Designing a minibinder against a phage protein from Alphaproteobacteria

Target, the phage protein: MTMRDLVHNIKAVNAVAAATRSASVDGDAVDLLGFDSVALVVTTGAVTGAGNMTVKLQESDTTTAGDFTDVDPAHLQGAIANPLVASTTTKLGYRGFKRYLRAVLTLNSGTSVTVGAVFLLGNAAERPVA

Starting binder, 78 residues: SEFFEEQVYQAERALRRAKSARAKRRVRRYLRKFNRVARRVRRAGRAAGEPPEPDAKSKKELVRYKDAMVAIVMEDEQ

In silico complex, binder last:
Amino acid sequence: MTMRDLVHNIKAVNAVAAATRSASVDGDAVDLLGFDSVALVVTTGAVTGAGNMTVKLQESDTTTAGDFTDVDPAHLQGAIANPLVASTTTKLGYRGFKRYLRAVLTLNSGTSVTVGAVFLLGNAAERPVA
Amino acid sequence: SEFFEEQVYQAERALRRAKSARAKRRVRRYLRKFNRVARRVRRAGRAAGEPPEPDAKSKKELVRYKDAMVAIVMEDEQ
Repeated sequence: MTMRDLVHNIKAVNAVAAATRSASVDGDAVDLLGFDSVALVVTTGAVTGAGNMTVKLQESDTTTAGDFTDVDPAHLQGAIANPLVASTTTKLGYRGFKRYLRAVLTLNSGTSVTVGAVFLLGNAAERPVA
Repeated sequence: SEFFEEQVYQAERALRRAKSARAKRRVRRYLRKFNRVARRVRRAGRAAGEPPEPDAKSKKELVRYKDAMVAIVMEDEQ
């Protein structure tokens, strides 16, 4: 891992803005063009009223919402423990070749989960990244 | 074209990600085919004074060779 100068070698983009979530949410798509690697980092606060929330990644070659499909687990690096646990930070890598990626949070039951997620893009074809 | 740039990027990324000597050799074989098409597309753009834009046949060829390279890399990583 070549992380000696991490802050200048990654681009951080909101996957899902941090908030107390009382409903499912489809995160904004990130464009992976120009980056060889990406990770999703998920961090939680409180789990309220037995909130049961799961996180998955979806991929697409377009930005059209209907084109996003679940990433095959074989094309993921690591796993996020689902359902999400309170006060926990986890990460998940993506080894696929689709252009766009999004996080999907599904509230299966209970009241809410306080959660945020970011994409970290790395190994840019042109460096440094903004 | 955005399509053309994306295919070139993904083909080059596949080459960078190939680990084993066998995977690198197989990826390079498809990359040579891919580059032959890409050079044809770039030449046509220069002749027309326009950015490179592949026709339908060239788009299919680029995707085919790039997908083959991707498959080799993903197999190599399993």

The target site consists mostly of loops, including Leu32–Phe35, Asp61–Thr63, Arg95–Lys98 and Pro128–Val129, with Asp36 and Arg99 on strands. Every structure here, and every gain, loss or tie, is computed rather than measured.

1. Is M74Q predicted to strengthen or weaken binding? Result: It is predicted to weaken it, so the start remains the current lead. The binder has no reliable placement with either methionine or glutamine at this helix 3 position, so contacts cannot explain the difference.

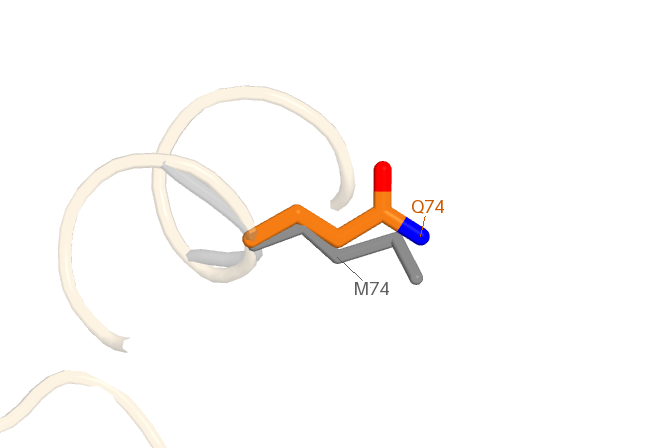
M74Q, with the old binder laid onto the new pose, the old side chain gray and the new orange; target residues, blue in close-ups, are too distant to appear. These views use one predicted model apiece and draw its polar contacts as dashes; the discussion ignores those that don't recur across predictions.

2. Does binding get worse or better with Y9F? Result: Far better, by prediction, and this mutant becomes the current lead. The binder now adopts a well-defined pose, with Phe9 of helix 1 against target Leu33, Gly34 and Phe35. Tyrosine's hydroxyl may be costly to bury in this nonpolar patch.

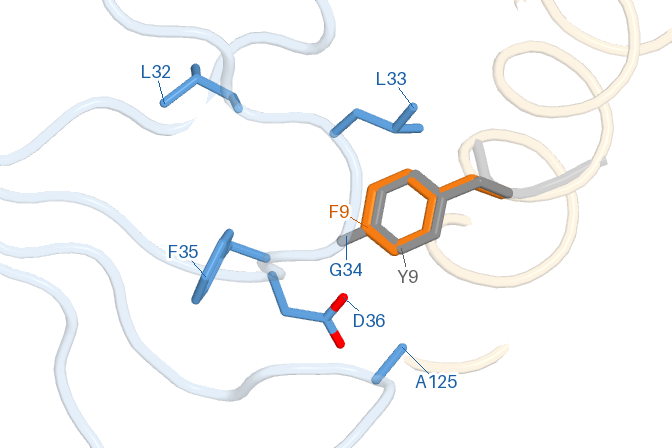
Y9F beside target Leu33, Gly34 and Phe35.

3. Would you expect M74S to help the binder engage the target? Result: No, it is expected to hinder engagement severely. In the current lead, Met74 rests against target His75, Gly96 and Phe97; with serine, the pose becomes uncertain. Serine and glutamine both fare worse, suggesting that a long nonpolar side chain matters here.

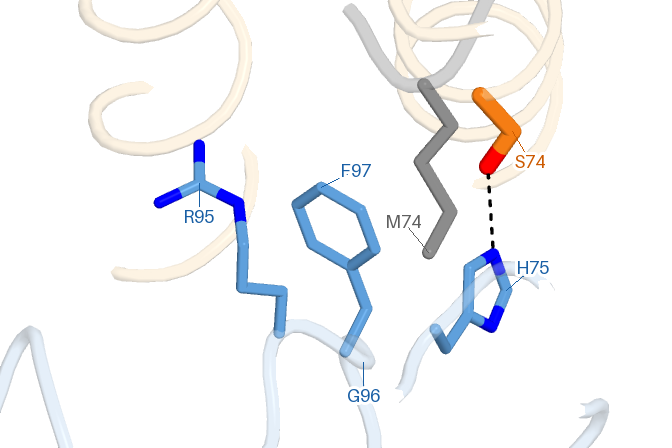
M74S beside target His75, Gly96 and Phe97.

4. In which direction does Q10V shift affinity? Result: Sharply downward, by prediction. Binder Gln10 touches target Phe97 and hydrogen-bonds to its backbone. Valine keeps the contact but cannot form the bond, a likely cause of the drop. The salt bridge from binder Glu2 to target Arg99 also disappears.

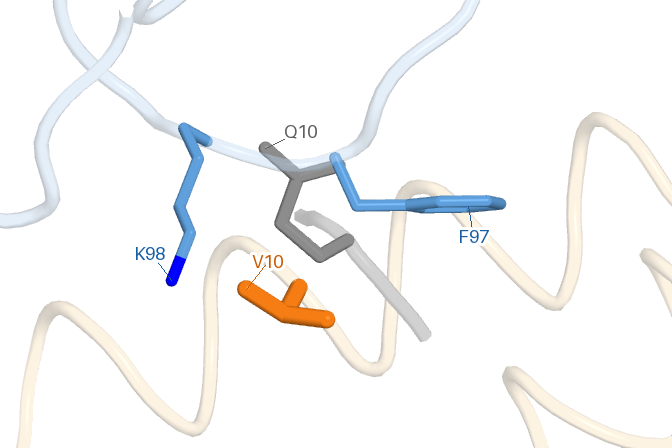
Q10V beside target Phe97 and Lys98.

5. Is R17K predicted to strengthen or weaken binding? Result: Neither; predicted binding stays about the same, and the edit is not kept. Binder Arg17 lies against target Arg95 and Phe97, hydrogen-bonding to the Arg95 backbone despite the like charge. Lysine retains Phe97 and bonds to the target's Asp36 backbone instead, apparently an even trade.

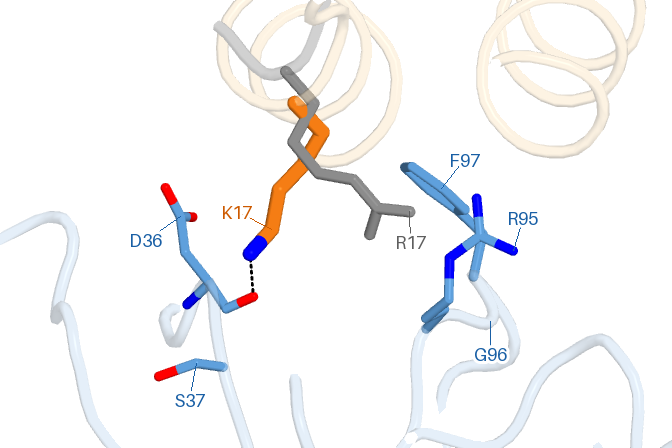
R17K beside target Asp36, Arg95 and Phe97.

6. Does binding get worse or better with E77V? Result: Far worse, as modelled. Binder Glu77, in helix 3, forms a salt bridge with target Arg95, whereas valine only grazes target Ala74. Losing the charge pair probably hurts, though binder Arg13 also changes hydrogen-bond partners.

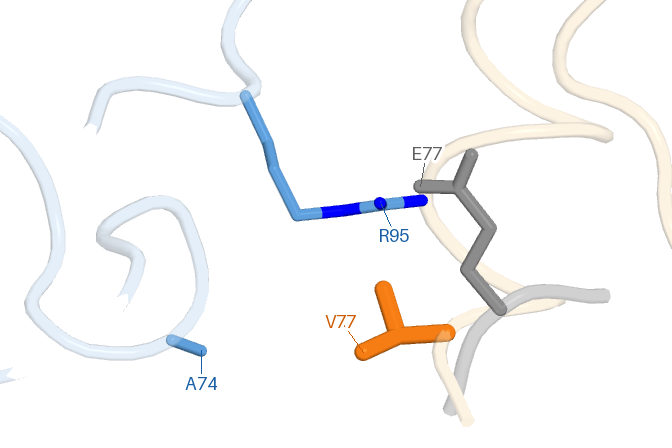
E77V beside target Ala74 and Arg95.

7. Would you expect F9V to help engagement? Result: No, the prediction is a large setback. The binder's Phe9 ring covers target Leu33, Gly34 and Phe35, and with valine no dependable pose emerges. The short, branched side chain is nonpolar but probably too small for the patch.

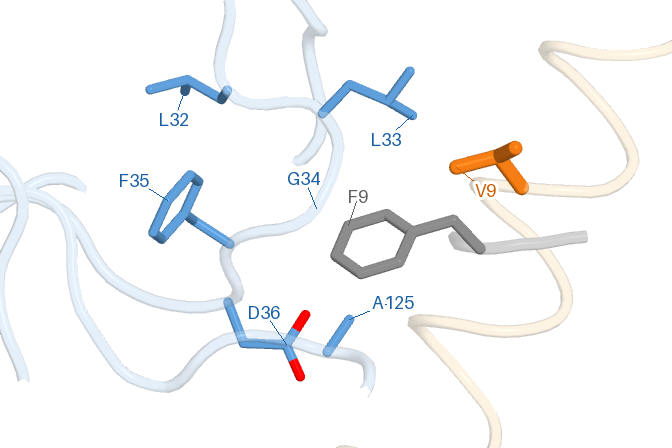
F9V beside target Leu33, Gly34 and Phe35.

8. Which way does R17F move affinity? Result: Downward; predicted affinity drops steeply. Phenylalanine touches target Asp36 and Phe97, but arginine's hydrogen bond to the target's Arg95 backbone is gone and the pose shifts. Lysine has the same two neighbours and is tolerated, so this position seems to need a hydrogen-bond donor or a flexible, positive side chain.

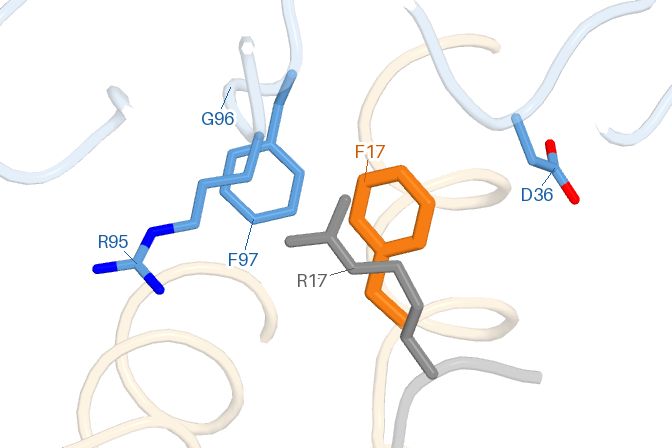
R17F beside target Asp36, Arg95 and Phe97.

9. Is R13A predicted to strengthen or weaken binding? Result: It is predicted to weaken it greatly. Binder Arg13 hydrogen-bonds to the backbones of target Asp36 and Gly96 while leaning on Phe97. Alanine keeps only the Phe97 contact, and the binder moves. Arginine plausibly anchors helix 1 by bridging two stretches of target backbone.

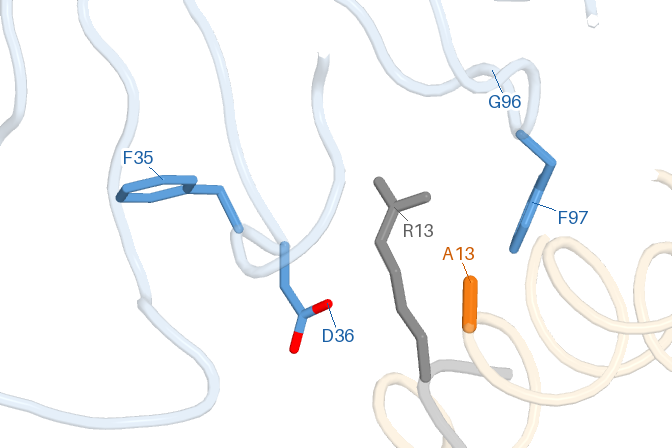
R13A beside target Asp36, Gly96 and Phe97.

10. Is binding worse or better with V70E? Result: Much worse, by prediction. Val70, in binder helix 3, sits against target Phe97, and glutamate leaves the binder without a convincing placement. A carboxylate likely pays heavily for shedding water beside that ring.

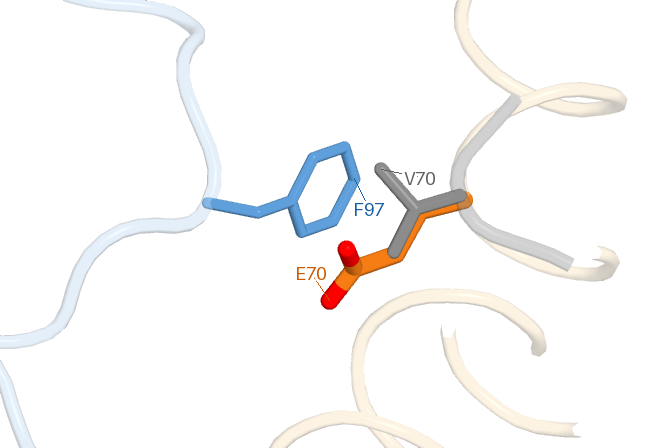
V70E beside target Phe97.

11. Should F9H help the binder engage? Result: No, it is expected to hinder engagement badly. Like phenylalanine, histidine meets target Leu33 and Gly34, but a backbone hydrogen bond replaces the packing against Phe35. That bond apparently cannot make up for a smaller, more polar ring.

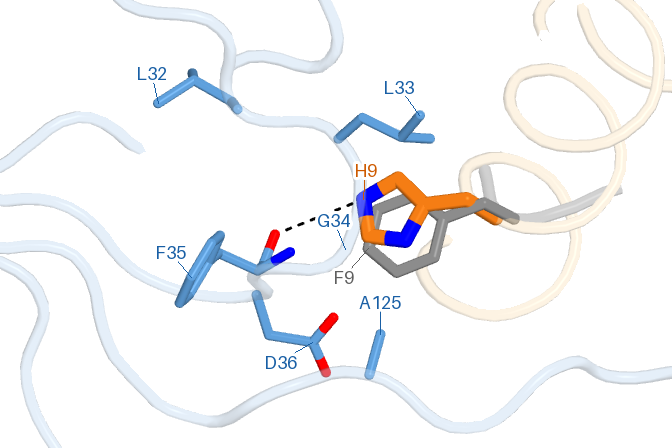
F9H beside target Leu33, Gly34 and Phe35.

12. In which direction does R16Q shift affinity? Result: Downward; computed affinity falls a long way. Binder Arg16 forms a salt bridge with target Asp36, and with glutamine the pose is no longer trustworthy. Glutamine is polar but shorter and neutral, which points to a need for charge and reach.

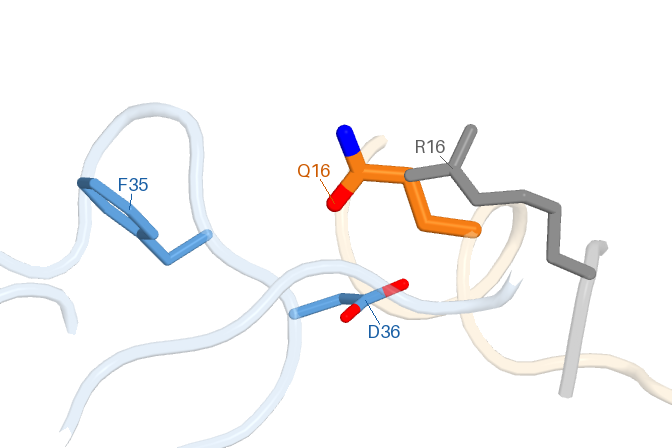
R16Q beside target Phe35 and Asp36.

13. Is E6S predicted to strengthen or weaken binding? Result: It is predicted to strengthen it greatly, and the edit joins Y9F in the current lead. Binder Glu6 lies against target Leu33 and Arg99; serine instead touches target Asp61 and hydrogen-bonds to its backbone. The pose shifts, and binder Glu2 trades its salt bridge with target Arg99 for contact with Thr62 and hydrogen bonds to Thr63. A small, neutral side chain may let helix 1 settle closer to the acidic Asp61.

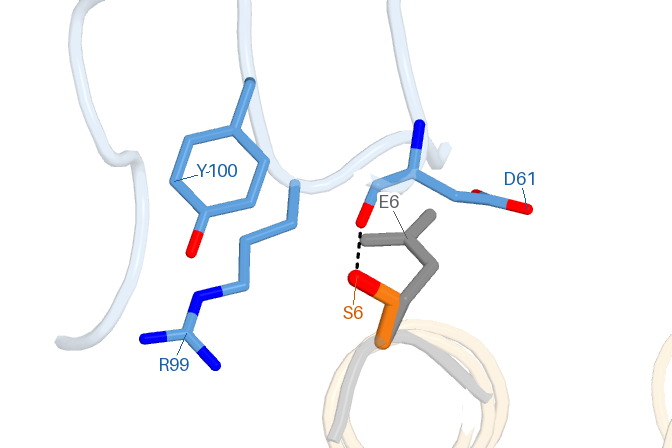
E6S beside target Asp61, Arg99 and Tyr100, with the old binder laid onto the new pose.

14. Does binding get worse or better with F9D? Result: Far worse, as modelled. Binder Phe9 now nestles among target Leu32, Leu33, Lys98 and Arg99, of which aspartate reaches only Leu33. Despite its two positive residues, this pocket seems to reward nonpolar bulk over negative charge.

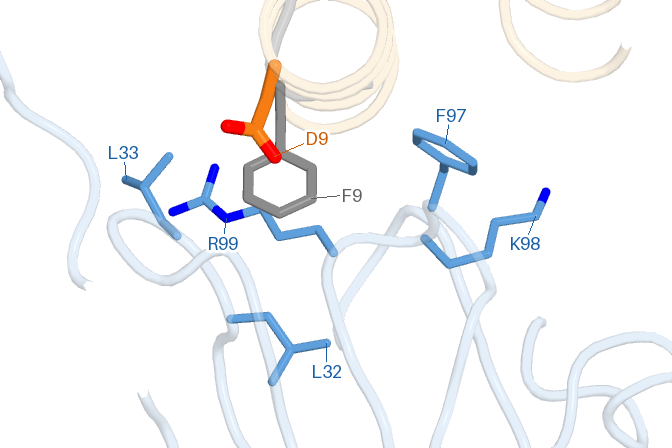
F9D beside target Leu32, Leu33, Lys98 and Arg99.

15. Would you expect F9I to help engagement? Result: No, predicted engagement suffers greatly. Isoleucine keeps the contacts with target Leu33 and Arg99 but misses Leu32 and Lys98, and binder Arg13 loses its bonds to the target's Asp36 and Gly96 backbones. Hydrophobicity alone appears insufficient without the broad, flat ring.

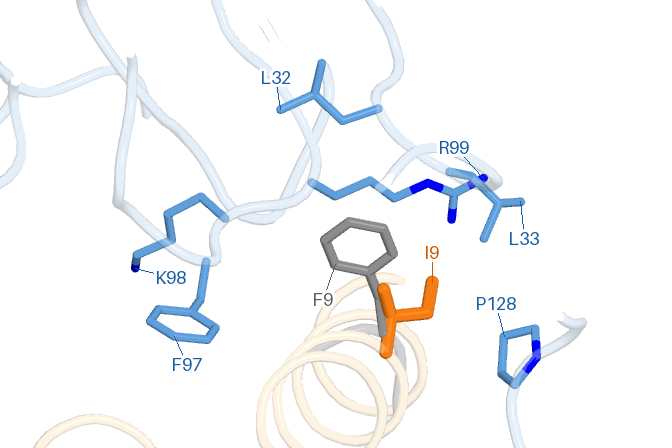
F9I beside target Leu32, Leu33, Lys98 and Arg99.

16. Which way does E12R move affinity? Result: Neither way; predicted affinity hardly changes, and the current lead stands. Binder Glu12 touches target Pro128 and Val129, while arginine gives up those contacts and approaches the like charge of target Arg127. The tie suggests that these interactions carry little weight.

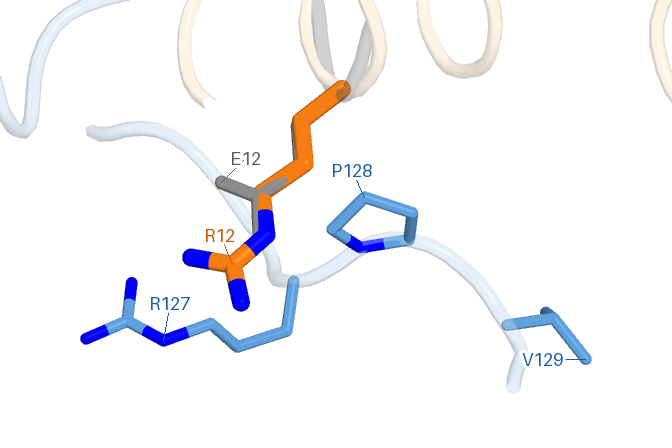
E12R beside target Arg127, Pro128 and Val129.

17. Is E77G predicted to strengthen or weaken binding? Result: It is predicted to weaken it. Glycine loses the salt bridge to target Arg95 and makes no lasting contact of its own. Valine loses the same bridge, supporting the inference that this charge pair is useful.

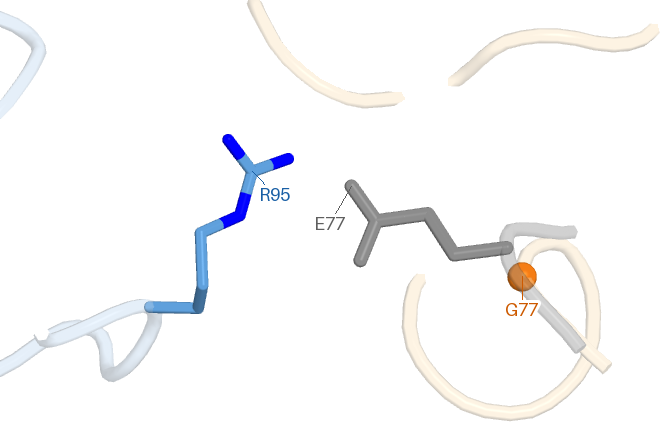
E77G beside target Arg95.

18. Is binding worse or better with L15M? Result: Neither, by prediction, and the edit is not kept. Binder Leu15 only brushes target Val129, and methionine finds no consistent partner, so there is probably little at stake in this swap.

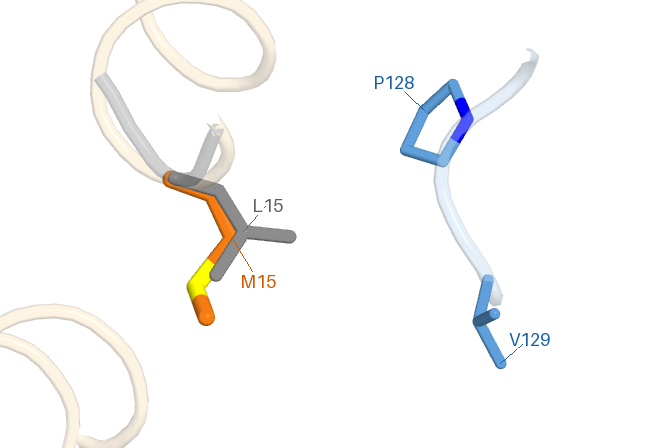
L15M near target Pro128 and Val129.

The best design overall is E6S/Y9F, predicted to bind far better than the start: SEFFESQVFQAERALRRAKSARAKRRVRRYLRKFNRVARRVRRAGRAAGEPPEPDAKSKKELVRYKDAMVAIVMEDEQ

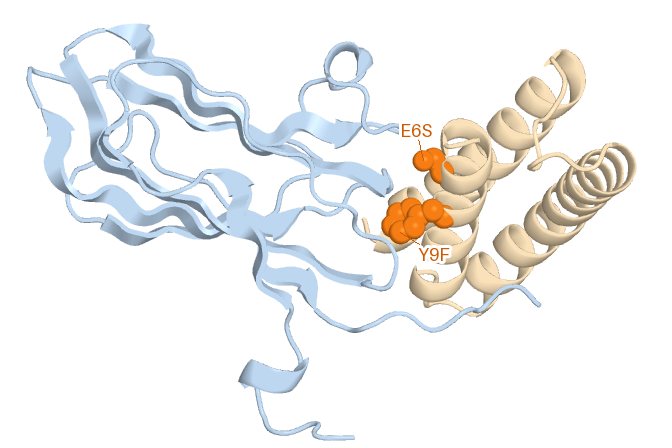
The whole final complex, target pale blue and binder pale orange, with the E6S/Y9F side chains as orange spheres.

The predictions favor an interface carried by binder helix 1 and supported by helix 3. Position 9 wants a large, nonpolar ring beside target Leu33: phenylalanine outperforms tyrosine, histidine, valine, isoleucine and aspartate. At position 6, small, neutral serine suits the target's Asp61 loop. Binder Gln10 and Arg13 supply hydrogen bonds to the target backbone, as does arginine or lysine at position 17. Binder Arg16 and Glu77 pair with the opposite charges of target Asp36 and Arg95, while the binder's nonpolar Val70 and Met74 cover target Phe97.

Binder positions 12 and 15 tolerate the one edit tried at each. The predictions argue against glutamate at position 6, polar or charged replacements at 70 and 74, neutralizing position 16 or 77, and nonpolar side chains at 10, 13 or 17.